Nanobody variants against a bacterial CENP-V/GFA domain-containing protein

The starting design was a 115-residue nanobody (VHH) modelled against a bacterial CENP-V/GFA domain-containing protein. Every structure and every effect on binding came from computational prediction, and none was measured.

Target sequence: MESARLTGRCLCGAVHYGSPGPVLFSIVCHCRDCQRASGSGGVPVLGVPKPSFICQGPVKQSRIIGGSGLPAVRNFCGDCGSLLFGTPESAPEMVTIYVGSLDDPALFSPTAVLFVGQRPPWAKLATPLTEHETLPEH

Starting nanobody: QVQLVESGGGLVQAGGSLRLSCAASGFTVKGRSPAWYRQAPGKEREWVAAIVSFLGRTKYADSVKGRFTISRDNAKNTVYLQMNSLKPEDTAVYYCYVSIKEDYWGQGTQVTVSA

Structure prediction before any mutation:
């Protein structure tokens, strides 16, 4: 992905992706669905525009109704199971990259933490961030 | 059926301004995250601006920050791109974009900025 600003891959290397950006948002989500889907206390994610996102390899999807009432679609490697990015129907213009799949995870610079009422006590970040009970308020 | 129709393109001198309109039908723009893309001859389509509704924010490509403004008029069901301080490198076909169940693109409107 010659022009890609952001690149990533699964653990086994069979799936790889790229995006020229920009990063539209950068957050940590603590909702229980994200915790269960990832096996973690919260998921660092960043969003990029969908039309410029390119992905190759054996991607499989799981499709679960999320808190918005619309399907949350999670994309994972069909060979190794690595969770790579979301294509949520509640924000269908975006791909939500799971930061652990980035080739350079240091590109992640979170600005906010969502669904803090669902966060387990041990999952607080060391860096203070804006906290929201659900989605950001305007 | 979802449709997006762009208008407002044309020929303009460098330093000038244009306002593009994207009239939407078949859905309401309120609560959606519309975007503008552009494609110059021989180049790939590039993202220009978006309303990111769940953030309540507008976002812009670095090349247009401070010059372009995306907005919407929910009563007219229309998305706008105000383009100020235009440069020859802004010459492109501009597309309105929305994703609902599927991706929808307008047919595009030509913007030509002469030196």
């Amino acid at each position: 992905m010659e022009s890609a600003r952001l690149t990533g891959r699964c653990l086994c290397g069979a799936v790889h992706y790229g995006s020229p950006g920009p990063v539209l948002f950068s957050i940590v989500c603590h909702c229980r669905d994200c915790q269960r889907a990832s096996g973690s206390g919260g998921v660092p994610v960043l969003g990029v525009p969908k039309p410029s996102f390119i992905c190759q390899g054996p991607v499989k999807q799981s499709r679960i109704i999320g808190g918005s009432g619309l399907p949350a679609v999670r994309n994972f490697c069909g060979d190794c199971g690595s969770l790579l990015f979301g294509t949520p129907e509640s924000a269908p213009e975006m791909v939500t990259i799971y930061v652990g799949s980035l080739d350079d995870p240091a590109l992640f610079s979170p600005t906010a933490v969502l669904f803090v009422g669902q966060r387990p006590p041990w999952a607080k970040l060391a860096t203070p961030l804006t906290e929201h009970e659900t989605l950001p308020e305007h | 059926q979802v449709q997006l129709v762009e208008s407002g393109g044309g020929l303009v001198q460098a330093g000038g301004s244009l306002r593009l309109s994207c009239a939407a039908s078949g859905f309401t723009v309120k609560g959606r995250s519309p975007a503008w893309y552009r494609q110059a001859p021989g180049k790939e389509r590039e993202w220009v601006a978006a309303i990111v509704s769940f953030l309540g924010r507008t976002k812009y490509a670095d090349s247009v920050k401070g010059r372009f403004t995306i907005s919407r008029d929910n009563a007219k069901n229309t998305v706008y791109l105000q383009m100020n301080s235009l440069k020859p490198e802004d010459t492109a076909v501009y597309y309105c974009y929305v994703s609902i169940k599927e991706d929808y693109w307008g047919q595009g409107t030509q913007v030509t900025v002469s030196a």

Residues were numbered sequentially along each chain, not by an antibody scheme. The binder's framework W47 lay against target P22, L24 and P49, while its Y37, Y97 and W105 gathered around target P51. In CDR2, F54 and L55 covered target F25. Binder S33 hydrogen-bonded to target E93, and binder S99 and D103 engaged target K50. This design was the first lead.

Trial 1 combined S53→N in CDR2 with D103→Y in CDR3. S53 had grazed target H138, and D103 had formed a salt bridge with target K50. With these changes, affinity was predicted to fall sharply. The variant could not be placed reliably on the target. Losing the charge pair was a plausible cause, though the changes were not separated.

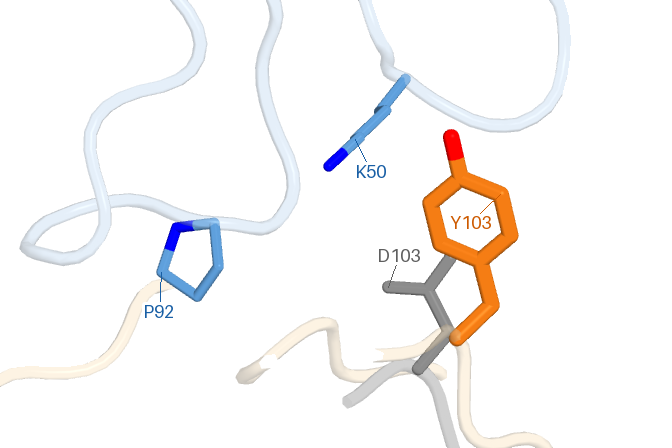
Binder D103→Y near target K50 and P92, with the old side chain gray, the new one orange and target residues blue. The close-ups each come from a single predicted structure, whose polar contacts are dashed; a bond that most other predictions lack is treated as absent in the text.

Trial 2 made F54→N in CDR2, where the ring had rested on target F25 and M94. Against the current lead, the variant lost on predicted affinity. The asparagine only brushed target S90 and A91, suggesting that a small polar amide could not cover this hydrophobic patch.

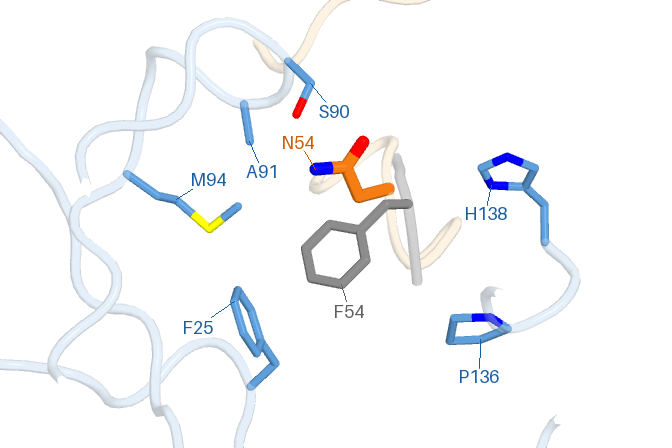
Binder F54→N with target F25, S90, A91, M94, P136 and H138.

Trial 3 tested K59→Y in CDR2, at a lysine lying against target L24. The variant was predicted to bind far more loosely, and no dependable binding arrangement emerged. A rigid ring may not have fitted where the flexible lysine chain did.

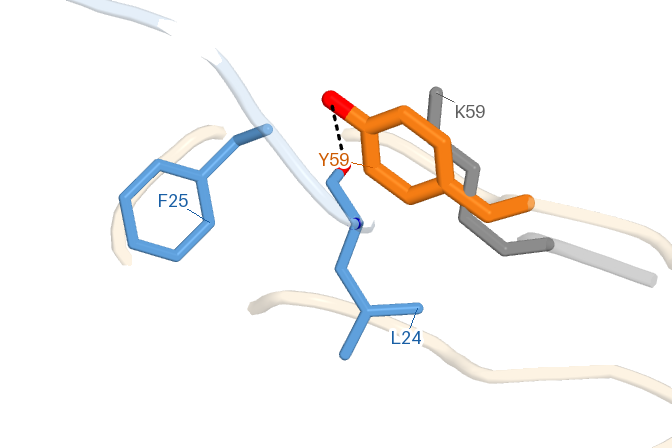
Binder K59→Y beside target L24 and F25.

Trial 4 paired Y97→N with S99→N in CDR3. Y97 had contacted target P51 and E93. S99 had sat against target P92 and E93, hydrogen-bonding to K50 and the P92 backbone. Computed binding went down steeply, and the variant's position was uncertain. Removing an aromatic face from the target proline may have contributed.

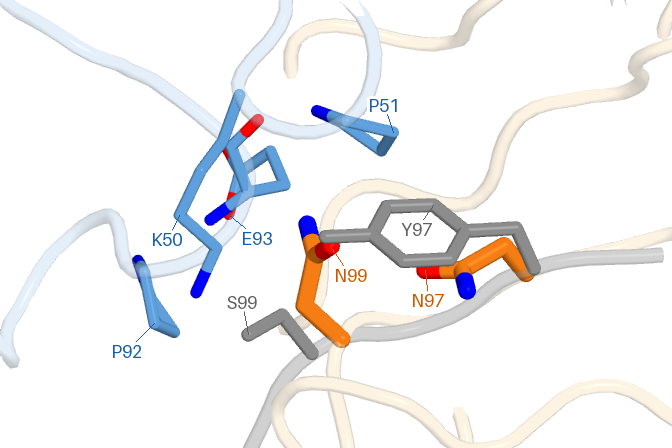
Binder Y97→N and S99→N, laid onto the earlier design's pose, with target K50, P51, P92 and E93.

Trial 5 made D103→T, replacing the salt-bridge partner of target K50. Interaction was predicted to be strongly disfavoured, with no trustworthy model of the complex. Threonine carries no charge, so it probably could not stand in for aspartate opposite the lysine.

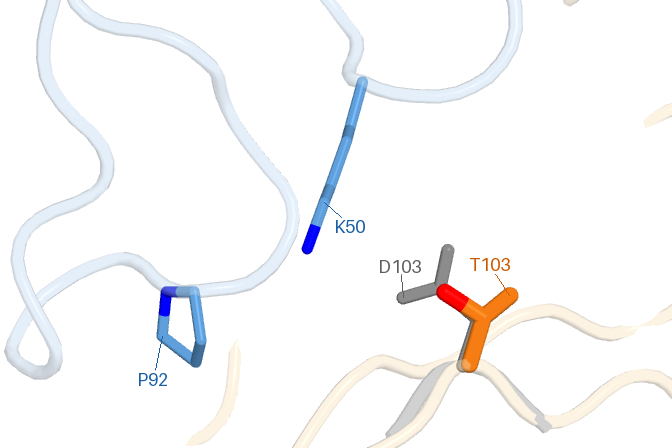
Binder D103→T near target K50 and P92.

Trial 6 tried D103→S at the same partner of target K50. Affinity was expected to decrease. The serine scarcely reached K50. Elsewhere, binder L55 met target P136, and binder S33 and S99 gained backbone hydrogen bonds to target E93, while S33 lost its original bond there. Serine did less harm than threonine, but both results pointed to a need for the negative charge.

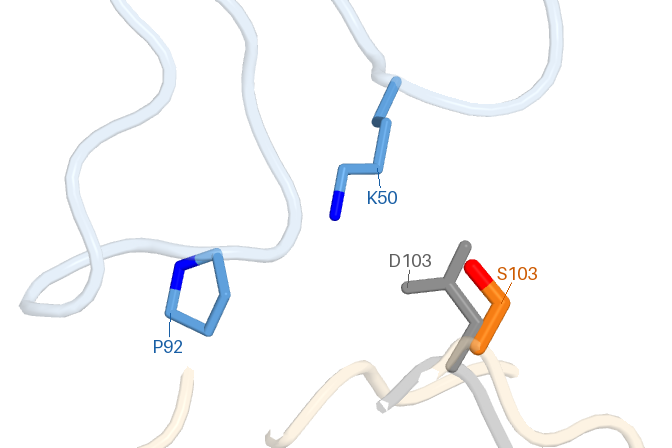
Binder D103→S near target K50 and P92.

Trial 7 made R32→Y in CDR1, where the arginine had no lasting contact with the target. The variant lost heavily to the current lead on predicted affinity and could not be positioned with confidence. The contacts did not explain this.

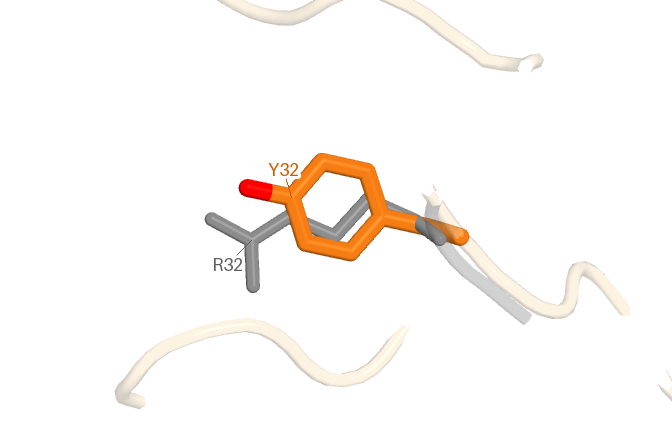
Binder R32→Y, with no target residue close enough to be drawn.

Trial 8 tested L55→K in CDR2, at a leucine resting on target F25. The variant was modelled as binding more loosely. The lysine only skimmed target H138, although binder S53 gained a hydrogen bond to target E93 and binder F54 reached target P136. These gains apparently did not repay the loss of nonpolar contact with F25.

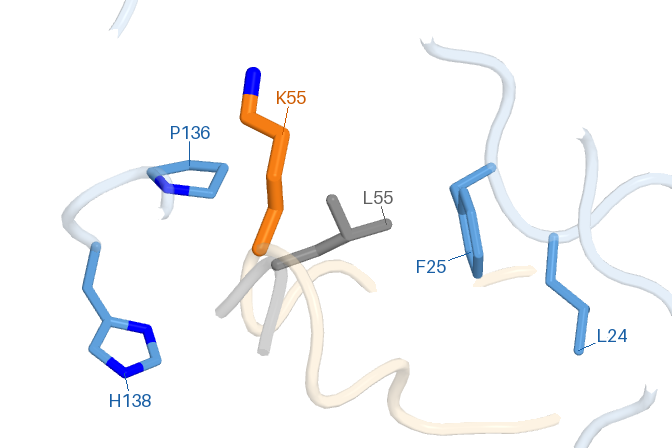
Binder L55→K with target L24, F25, P136 and H138.

Trial 9 made S99→N alone, at the serine bonded to target K50 and the P92 backbone. Predicted binding went down. The asparagine stayed against target P92 and E93 and made a backbone hydrogen bond to E93, but the serine's bonds were gone. It may have been too large for the site. The steeper fall in trial 4 suggested that Y97→N had done harm of its own.

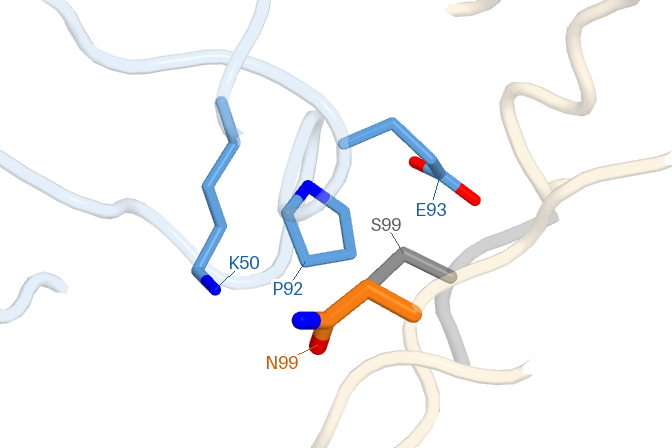
Binder S99→N with target K50, P92 and E93.

Trial 10 combined S33→N in CDR1 with G56→K in CDR2. S33 had touched and hydrogen-bonded to target E93, and G56 had made a backbone hydrogen bond to target H138. Interaction was predicted to be favoured, and the variant became the current lead.

Binder N33 bonded to target E93 through both side chain and backbone and also lay against A91 and M94. Binder K56 rested on target E137 and bonded to its backbone. Binder L55 reached target P136, binder R57 bonded to the target H138 backbone, and binder S99 traded its bond to target P92 for a backbone bond to E93. A fuller grip on E93 or the new contacts at the target's C-terminal end could have helped, so neither change could be credited alone.

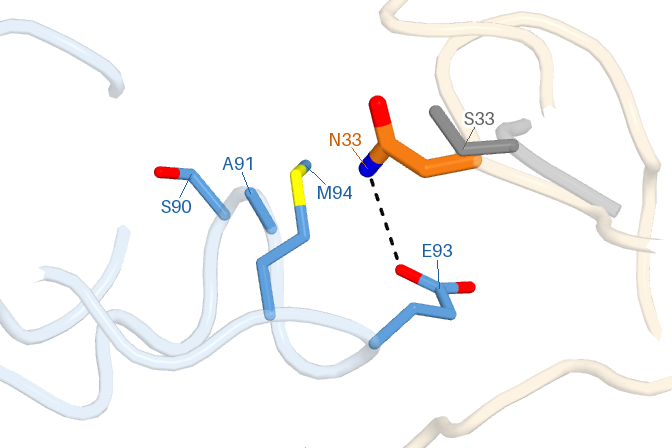
Binder S33→N with target S90, A91, E93 and M94.

Trial 11 made S99→I on the new lead, whose serine sat against target P92 and E93 and hydrogen-bonded to K50 and E93. Affinity was predicted to drop sharply, and no reliable placement was found. As with asparagine, added bulk seemed the likely problem, here branching right beside the backbone.

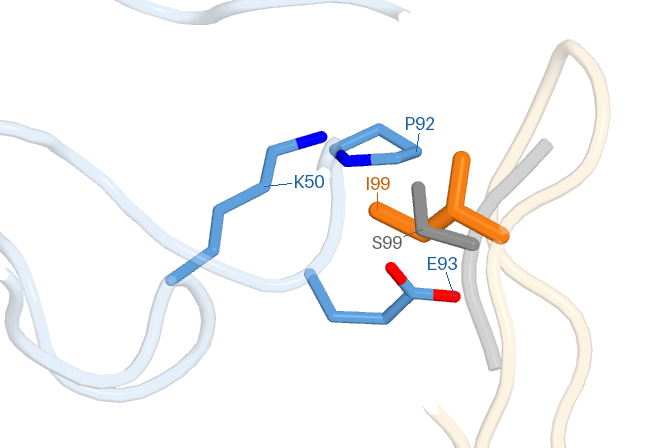
Binder S99→I with target K50, P92 and E93.

Trial 12 tried S99→A, removing the hydroxyl that bonded to target K50. The variant won on predicted affinity and became the current lead. Alanine kept the contact with target P92 and E93 and the backbone bond to E93. Binder N33 lost touch with target A91, and binder E44 came near the like-charged target E2. Given the asparagine and isoleucine results, small size appeared to matter more here than a side-chain hydrogen bond.

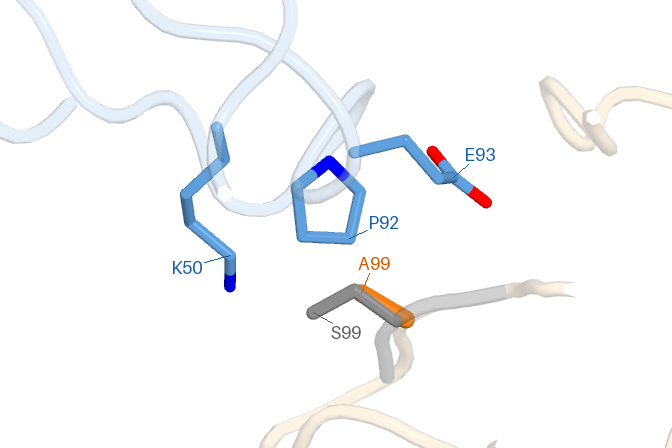
Binder S99→A with target K50, P92 and E93.

Trial 13 made F54→L, at a ring that now lay against target F25 and L135. The variant was predicted to bind less tightly. Leucine kept L135 but lost F25, and binder E44 was no longer near target E2. Together with F54→N, this suggested that the site needed the breadth of an aromatic ring as well as hydrophobicity.

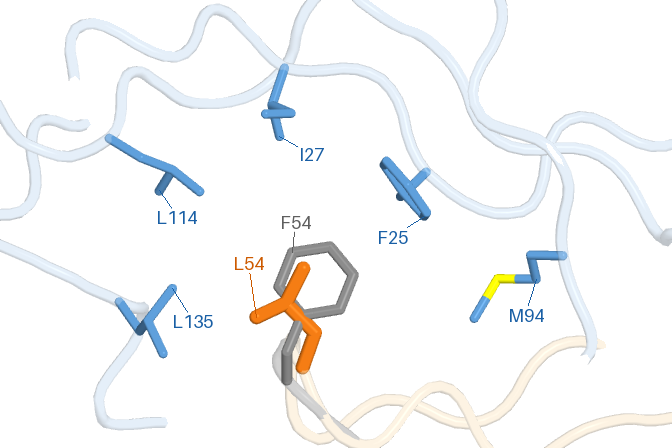
Binder F54→L with target F25, I27, M94, L114 and L135.

Trial 14 tested R57→F in CDR2, where the arginine by then only grazed target H138. Computed binding stayed about level, and the change was not kept. The ring settled on target F25, while binder K56 lost its bond to the target E137 backbone. Gain and loss may have cancelled.

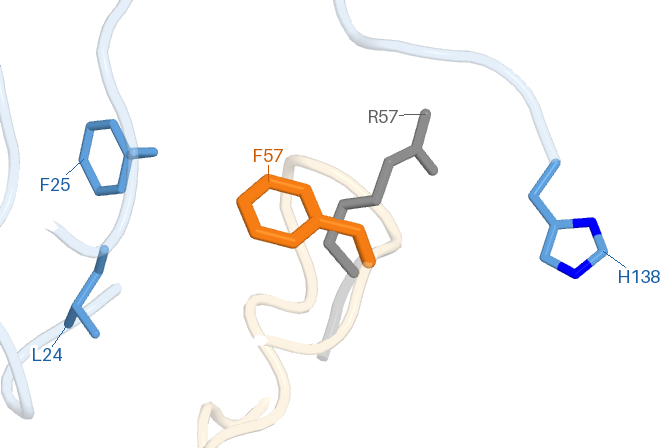
Binder R57→F with target L24, F25 and H138.

Trial 15 combined R57→S with Y97→L. R57 had brushed target H138, and Y97 had spanned target P51 and E93. Interaction was predicted to be strongly disfavoured. The serine made no lasting contact, and the leucine held P51 but not E93. Binder V52 lost its contact with target M94, and binder E44 left the vicinity of target E2. Shorter reach at position 97 was a plausible cause, but the serine could have contributed.

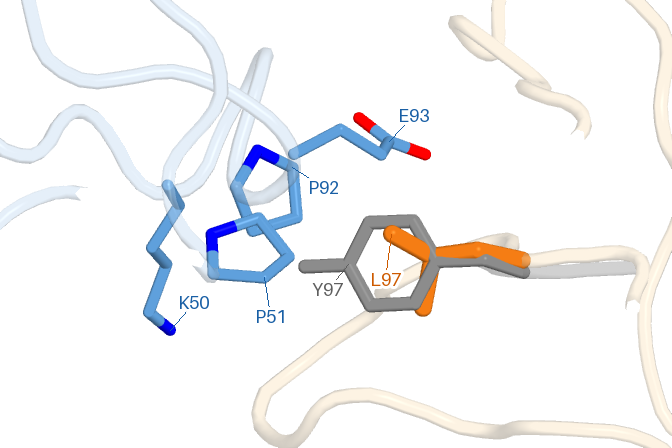
Binder Y97→L with target K50, P51, P92 and E93.

Trial 16 made R32→I, at an arginine in marginal contact with target E93. Affinity was expected to decrease greatly. The isoleucine found no stable partner. Binder K56 and A99 lost their hydrogen bonds to target E137 and E93, respectively, and binder E44 moved away from target E2. These losses elsewhere hinted that R32 helped position the binding loops.

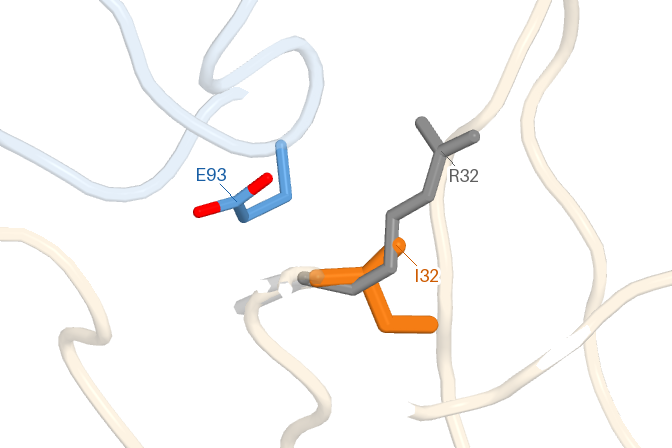
Binder R32→I near target E93.

Trial 17 tried R57→I, again at the arginine grazing target H138. The variant was predicted to bind more tightly and became the current lead. The isoleucine only lightly touched target L24. Binder K56 lost its bond to target E137, and binder E44 no longer sat near target E2. Relief of that repulsion may have helped, but it had also occurred in losing variants, so the contacts left the gain largely unexplained.

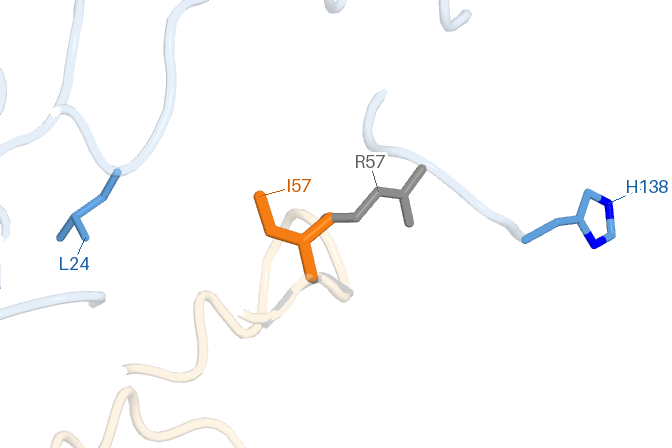
Binder R57→I with target L24 and H138.

Trial 18 repeated R32→I on this lead, where the arginine still just reached target E93. Predicted binding went down. The isoleucine likewise only brushed E93, and binder L55 gained contact with target I27 and L114. The contacts did not account for the loss, which again suggested an indirect role for arginine.

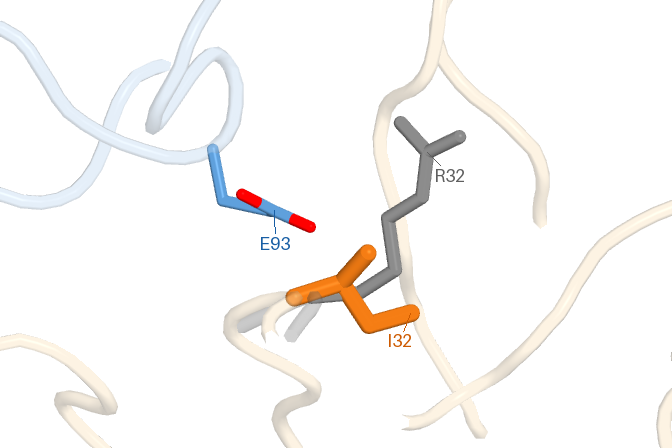
Binder R32→I beside target E93.

The best design overall was that of trial 17, carrying S33→N, G56→K, R57→I and S99→A. It was predicted to bind far better than the start, and its interface was modelled with confidence.

Final nanobody: QVQLVESGGGLVQAGGSLRLSCAASGFTVKGRNPAWYRQAPGKEREWVAAIVSFLKITKYADSVKGRFTISRDNAKNTVYLQMNSLKPEDTAVYYCYVAIKEDYWGQGTQVTVSA

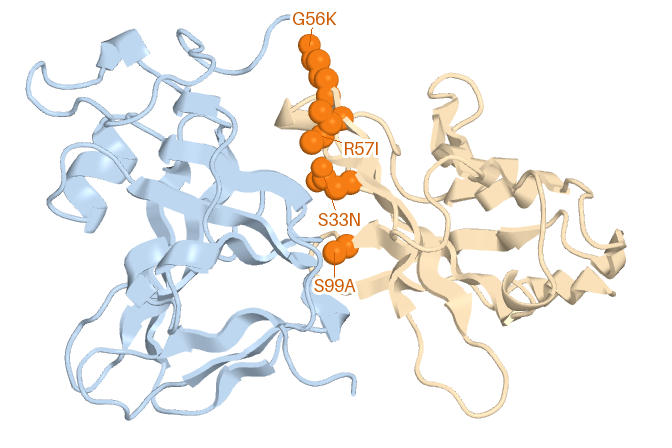
The whole final complex, with the target pale blue, the binder pale orange and side chains that differ from the start as orange spheres.

For this target, the predictions favoured a binder that covered its nonpolar patches and paired with its K50 and E93. Binder Y37, Y97 and W105 surrounded target P51, and binder W47 covered target P22, L24 and P49, though of these only Y97 was varied. Target F25 was best served by an aromatic ring at binder position 54 and a hydrophobic leucine at 55, with binder K59 kept against target L24. The polar contacts called for an acidic residue at binder 103 opposite target K50, and a very small one at 99 beside target P92 and E93. Binder N33, bonding to target E93, was favoured together with K56, and isoleucine did best of the residues tried at 57.

The predictions argued against removing the binder's charge at 103, adding bulk at 99, putting polar side chains at 54 or 55, or placing tyrosine at 59. Every variant without the ring at 54 or 97 also fared worse, as did every replacement of binder R32, even though that arginine hardly met the target.